User: The target is a thioesterase from Longimonas.

Target sequence: MPRTRIAIPDDAAVMHTATLPVRWGDMDAFRHVNNTKFFRYFEQTRVEWLRTLPGASMEGEVGPVVAHTACAFKQPLRHPATVRVELLSGVPGRSSIETYYRITTEAAPDTVVARGSASIVWIDFATGRPVALPDAMREALPA

Starting nanobody, numbered sequentially along its chain: EVQLVESGGGLVQAGGSLRLSCVASGIDIDKSVMAWYRQPPGNERDWVATIVKKYTNLADSVKGRFTVSRDNAKNTLYLQMNSLEPEDTATYYCWDIWKNIWGQGTLVTVSS

In silico complex, binder last:
Amino acid sequence: MPRTRIAIPDDAAVMHTATLPVRWGDMDAFRHVNNTKFFRYFEQTRVEWLRTLPGASMEGEVGPVVAHTACAFKQPLRHPATVRVELLSGVPGRSSIETYYRITTEAAPDTVVARGSASIVWIDFATGRPVALPDAMREALPA
Amino acid sequence: EVQLVESGGGLVQAGGSLRLSCVASGIDIDKSVMAWYRQPPGNERDWVATIVKKYTNLADSVKGRFTVSRDNAKNTLYLQMNSLEPEDTATYYCWDIWKNIWGQGTLVTVSS
């Protein structure tokens, strides 16, 4: 297995934790959760987090898009299980947020199953151009 | 050093109101990101409200019924809960996100 490093910055803080069931249908023919499903676990956690932020709107002319995402797989994951996904973030950019993910299971909370990252950019959907994060959202993120 | 203490919970009839308080010591709540969460019996903690400076946000399930606010002079966070429903039954926690400090919780029971 190739060695992939996702380094979570020392100043990143846990912003949200999601608990998600692993579904039987998440597994592939090799009886492990398919690697692509981890990105859905990241996405669910991120959506839950964004909904808590002041000034966050899931409707409107501006919104977040994922510019880059990656996952480092550490342990195989199988149904049945319940994953615990921590989302971390540090100081945001003008139009962007760097998010990091740490996945464990309820059965083995000290064993990292996967780490991830996603770069999120706020864009104007009409123009496709980056826009500054809403002020209310920036105030709820690390300074 | 940092301590959060919730109070104001209790038994209330459906349609009633309660105001929860979270008294903070060791931190200035108007310079932190504060949140209310609740944990229904046998379930996970769910987000209820967030407040930072003048900005607030509430979960869809409580919008129009709950209000989050604070009194800086008393260093106290409030959750005003109106039109309570049995599904609002939970232990309510306040959370200082930057310090990662939780209070011990206050139980709200809404009877039908």

Reply: All structures and binding outcomes here are a model's predictions about the interface, not measurements.

User: What does T56→S do in the binder's CDR2?

Reply: Predicted binding is essentially unchanged, so the starting design remains the template. Threonine and serine both only graze target P54, suggesting that the lost methyl group matters little.

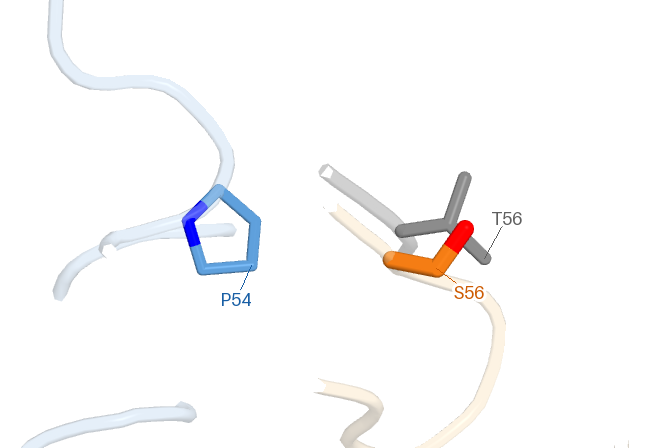
T56→S beside target P54, with the old side chain gray, the new one orange and the target blue. These views use one predicted model apiece and draw its polar contacts as dashes; the description keeps to bonds found in a majority of the models.

User: And N57→D, next door?

Reply: This mutant is predicted to bind far more weakly. Binder N57 hydrogen-bonds to the backbone of target R51 and L53 and rests against L53 and P54. The mutant has no reliable modelled pose, but aspartate lacks asparagine's donor group, and its charge may suit backbone carbonyls poorly.

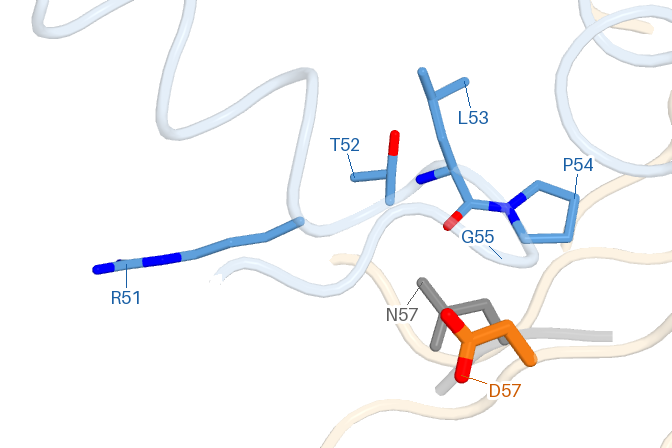
N57→D with target residues R51 through G55.

User: How about V33→G/Y55→V?

Reply: The predicted effect is strongly negative. In the template, V33 of CDR1 touches target A140, while Y55 of CDR2 covers target P54, A136 and E139. The mutant cannot be placed with confidence. Both replacements remove packing surface, so either could be responsible.

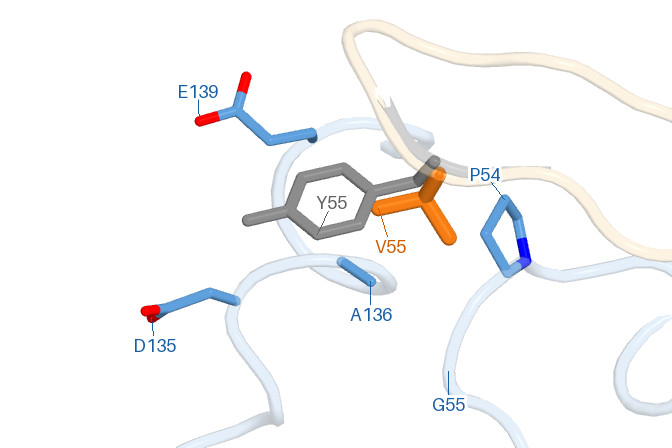
Y55→V laid onto the template's pose, near target P54, A136 and E139.

User: What happens with I97→M in CDR3?

Reply: It is predicted to improve binding and becomes the template. Isoleucine only brushes target M15, whereas methionine packs against it, probably because its longer, flexible chain reaches further. The gain comes although binder T50 loses contact with target P54 and binder K53 loses its salt bridge to target E139.

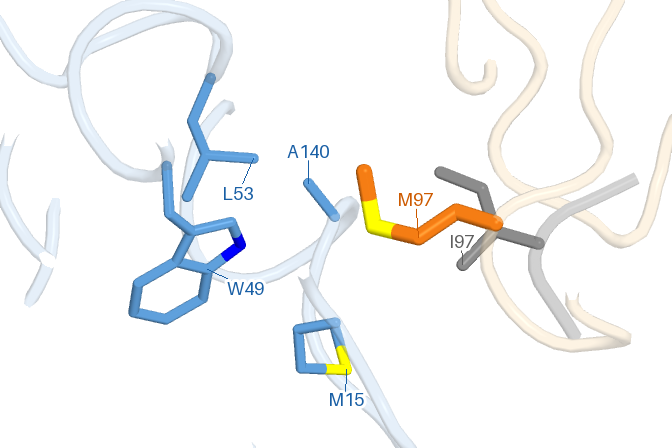
I97→M among target M15, W49, L53 and A140.

User: And M97→W at the same position?

Reply: Predicted binding weakens, so methionine stays. Tryptophan keeps the contact with target M15, hydrogen-bonds to its backbone and also reaches W49, T52 and L53. Binder K53 regains its salt bridge, but binder V52 loses target P54. The bulky ring may disturb neighbouring packing; more contacts need not mean a better fit.

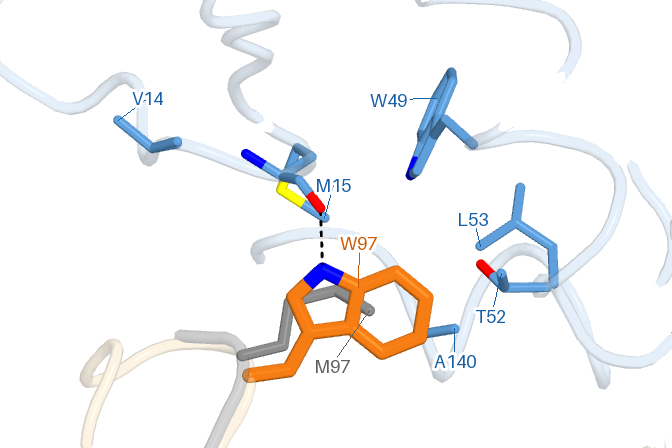
M97→W with target M15, W49, T52 and L53.

User: What about V52→W in CDR2?

Reply: It is predicted to impair binding severely. Binder V52 nestles against target P54, E139 and A140, between a loop and a helix. With tryptophan no dependable pose emerges, perhaps because the ring cannot fit there.

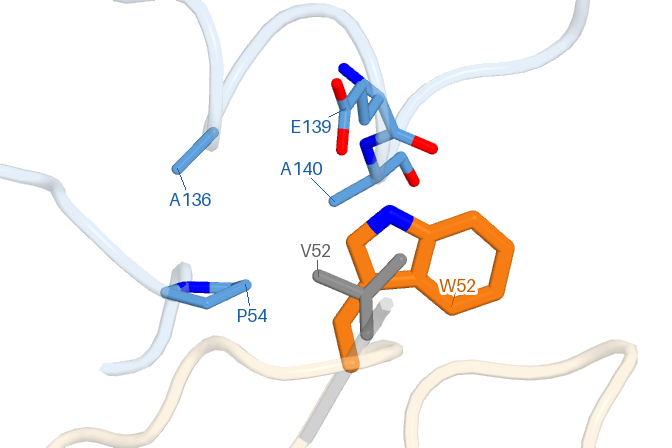
V52→W near target P54, E139 and A140.

User: How does T50→E/V52→P fare?

Reply: Much weaker binding is predicted, with no settled pose. In the template, T50 of CDR2 hydrogen-bonds to the backbone of target T52. Glutamate swaps that hydroxyl for a longer, charged group, while proline may distort the loop where valine packs. Their effects cannot be separated.

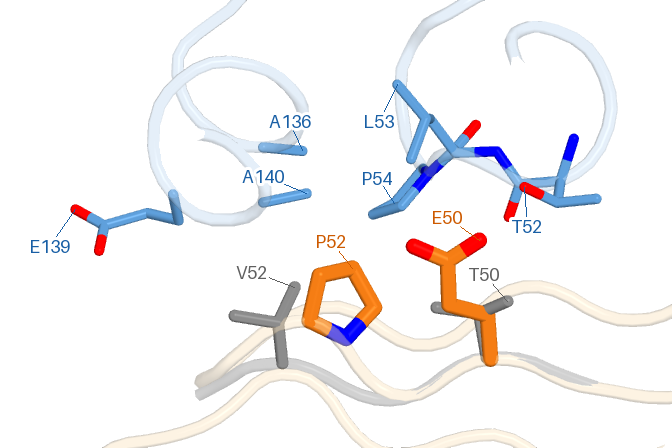
T50→E/V52→P overlaid on the template's pose, with target T52, P54, E139 and A140.

User: And V52→I/Y55→F?

Reply: The predicted effect is large and negative, and the binder's placement becomes uncertain. The template's V52 and Y55 share target P54 and E139, with the tyrosine also meeting D135 and A136. Adding a carbon to one and removing a hydroxyl from the other are small changes, so at least one position seems to need a precise fit.

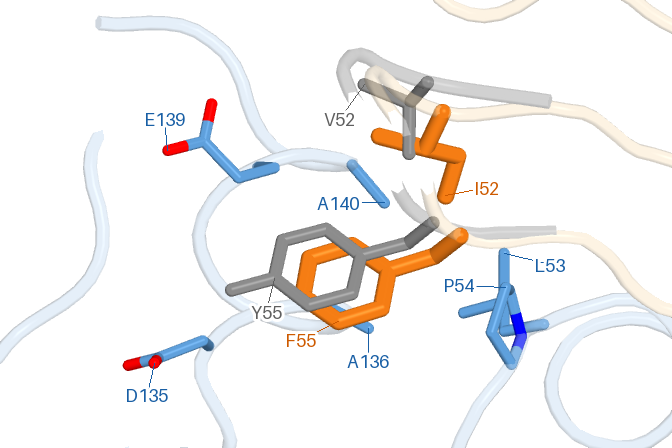
V52→I/Y55→F beside target P54, D135, A136, E139 and A140.

User: What does T50→S/Y55→L do?

Reply: This mutant is expected to bind far more weakly, and its pose is unresolved. Serine could in principle keep threonine's bond to target T52, whereas leucine cannot reproduce tyrosine's flat ring against target P54. That casts suspicion on leucine without isolating it.

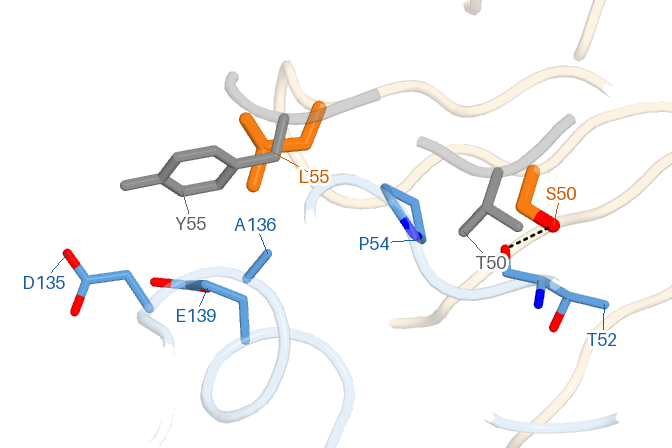
T50→S/Y55→L with target T52, P54, A136 and E139.

User: What about L58→Y?

Reply: The predicted effect is neutral, and the template stays. Neither side chain makes lasting contact with the target from this CDR2 position.

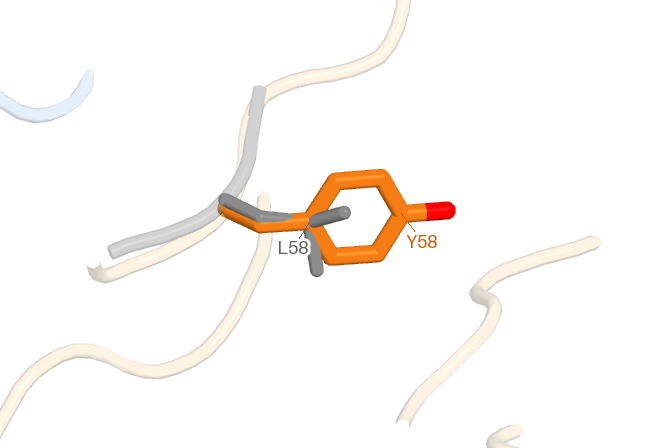
L58→Y, with no target residue near enough to draw.

User: And V52→N/Y55→R?

Reply: The pair is predicted to impair binding greatly, leaving no trustworthy pose. Arginine might seem suited to target D135 and E139, but the template's valine and tyrosine also pack against nonpolar target P54, A136 and A140. Polar replacements probably serve that surface poorly.

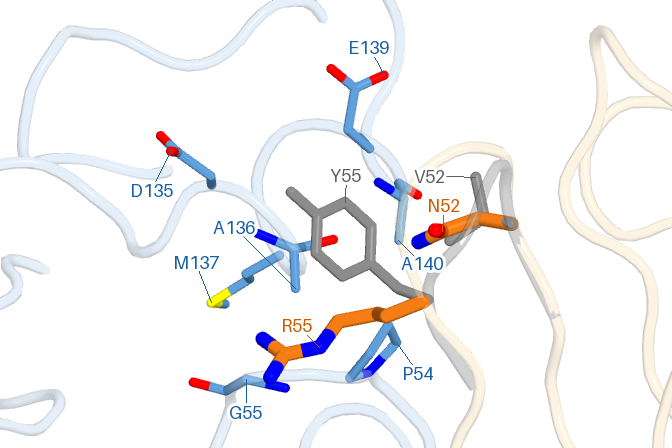
V52→N/Y55→R laid onto the template's pose, near target P54, D135, E139 and A140.

User: How does K53→E/Y55→L turn out?

Reply: Predicted binding falls sharply, again without a clear pose. Binder K53 lies against target E139, so glutamate could bring charge repulsion. However, the tyrosine's packing is also at stake, and the charge reversal cannot be blamed alone.

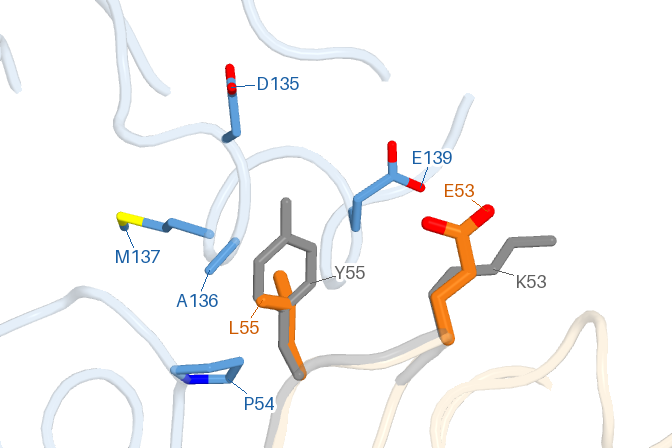
K53→E/Y55→L overlaid on the template's pose, with target P54, D135 and E139.

User: What about S32→T/L58→Y?

Reply: This mutant is predicted to bind more tightly and becomes the template. Neither position touches the target steadily, before or after, though binder M97 gains contact with target L53. Since L58→Y alone is neutral, the CDR1 replacement S32→T seems to matter, by itself or in combination. The contacts do not show how.

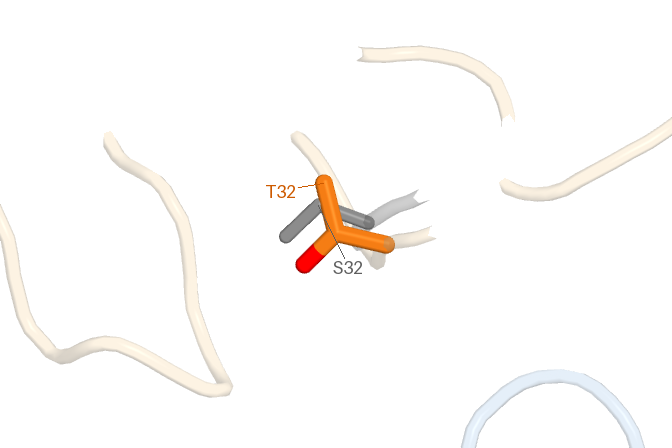
S32→T, with no target residue close enough to appear.

User: And M97→Q/N100→Q in CDR3?

Reply: The predicted effect is positive, and both replacements join the template. Binder Q97 gives up methionine's contact with target L53 but still packs against M15, and it hydrogen-bonds to W49 and the backbone of A140. Where binder N100 only skims target V14, Q100 rests against it and bonds to the backbone of V14 and M15. Binder W98 loses its own bond to target A140. Long amides appear to suit these accessible polar groups, though neither replacement earns the credit alone.

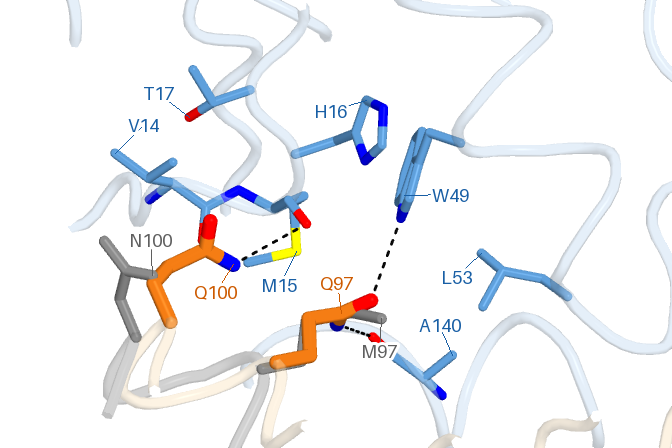
M97→Q/N100→Q among target V14, M15, W49 and A140.

User: What does T56→M/W95→T do?

Reply: It is predicted to impair binding and is not kept. Binder position 56 still only grazes target P54, while position 95 in CDR3 loses its faint touch on target M15. Binder Q97 trades its bonds to target W49 and A140 for one to the M15 backbone, and binder Q100 loses its bond to target V14. This rearrangement may be the cost, even though binder W98 regains its bond to target A140.

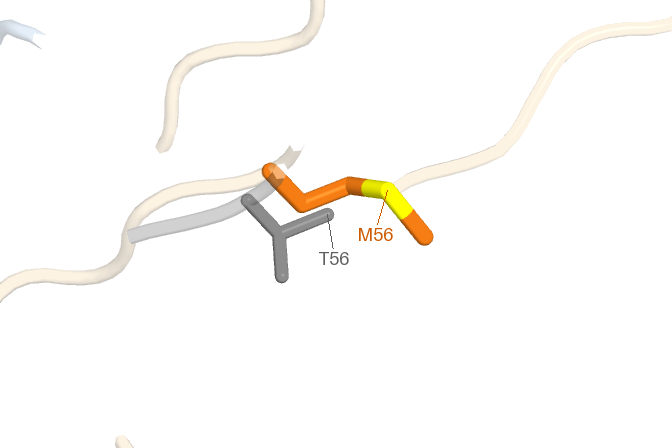
T56→M, with no target residue within drawing range.

User: How about T56→V/N57→R?

Reply: Predicted binding stays about level, so the template is unchanged. Valine, like threonine, hardly meets target P54. Arginine keeps asparagine's backbone bonds to target R51 and L53, exchanges T52 for L50 and reaches S57. Unlike aspartate, it donates hydrogen bonds, which may explain why it is tolerated. In CDR3, Q97 and Q100 lose some contacts while W98 regains a bond.

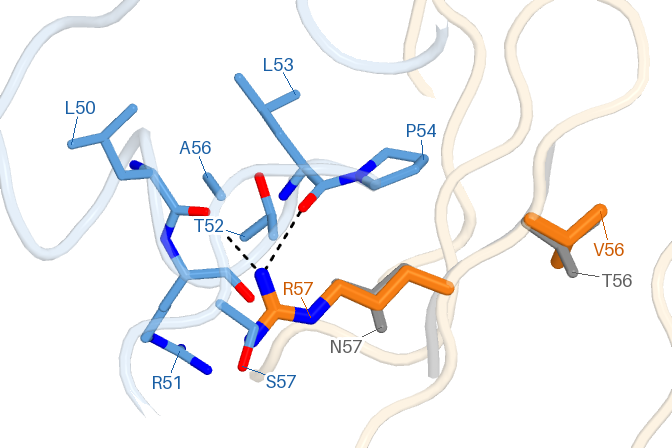
T56→V/N57→R with target L50, R51, L53, P54 and S57.

User: And Q97→I/W98→P?

Reply: This mutant is predicted to bind much more weakly. Isoleucine still packs against target M15, but its side chain cannot make glutamine's bonds to W49 and A140. Binder W98 has no steady packing partner in the template, and proline merely brushes target V14, yet it may reshape CDR3: binder Q100 loses its bond to target M15. Either replacement could contribute.

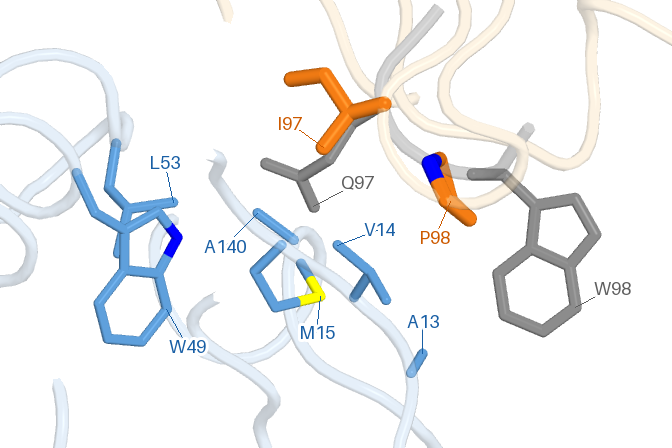
Q97→I/W98→P near target V14, M15, W49 and A140.

User: Which design is best overall, and what does this target want from a binder?

Reply: The best carries S32→T/L58→Y/I97→Q/N100→Q and is predicted to bind far more tightly than the starting nanobody.

Final sequence: EVQLVESGGGLVQAGGSLRLSCVASGIDIDKTVMAWYRQPPGNERDWVATIVKKYTNYADSVKGRFTVSRDNAKNTLYLQMNSLEPEDTATYYCWDQWKQIWGQGTLVTVSS

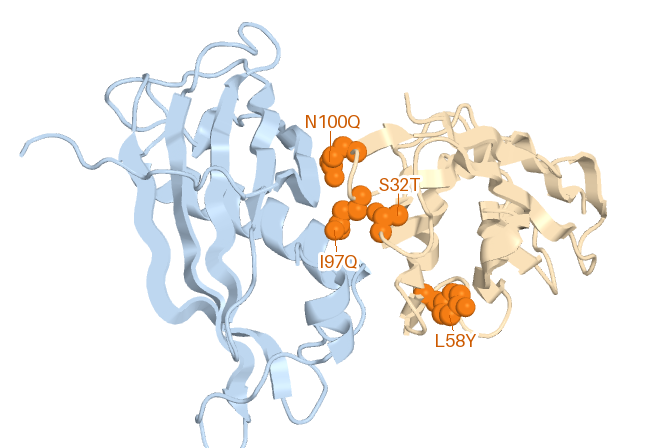
The final complex, with the target pale blue, the binder pale orange and side chains that differ from the start as orange spheres.

The predictions favor preserving the binder's CDR2 core: compact, nonpolar V52 and aromatic Y55 against target P54 and the helix bearing E139, the T50 hydroxyl at the backbone of target T52, and a hydrogen-bond donor at binder position 57 for the backbone of target R51 and L53. Around this core, binder V33 meets target A140, binder K53 meets target E139, and framework W47 meets target R51 and T52.

In CDR3, they favor glutamines together at 97 and 100, reaching target W49 and the backbone of V14, M15 and A140. Away from the interface, binder T32 with Y58 is also favored.

They disfavor aspartate at binder position 57 and tryptophan at 52 or 97. Every mutant replacing binder T50 or Y55 is predicted to bind far more weakly, and those replacing W95 or W98 also lose ground, though each of these warnings rests on paired replacements.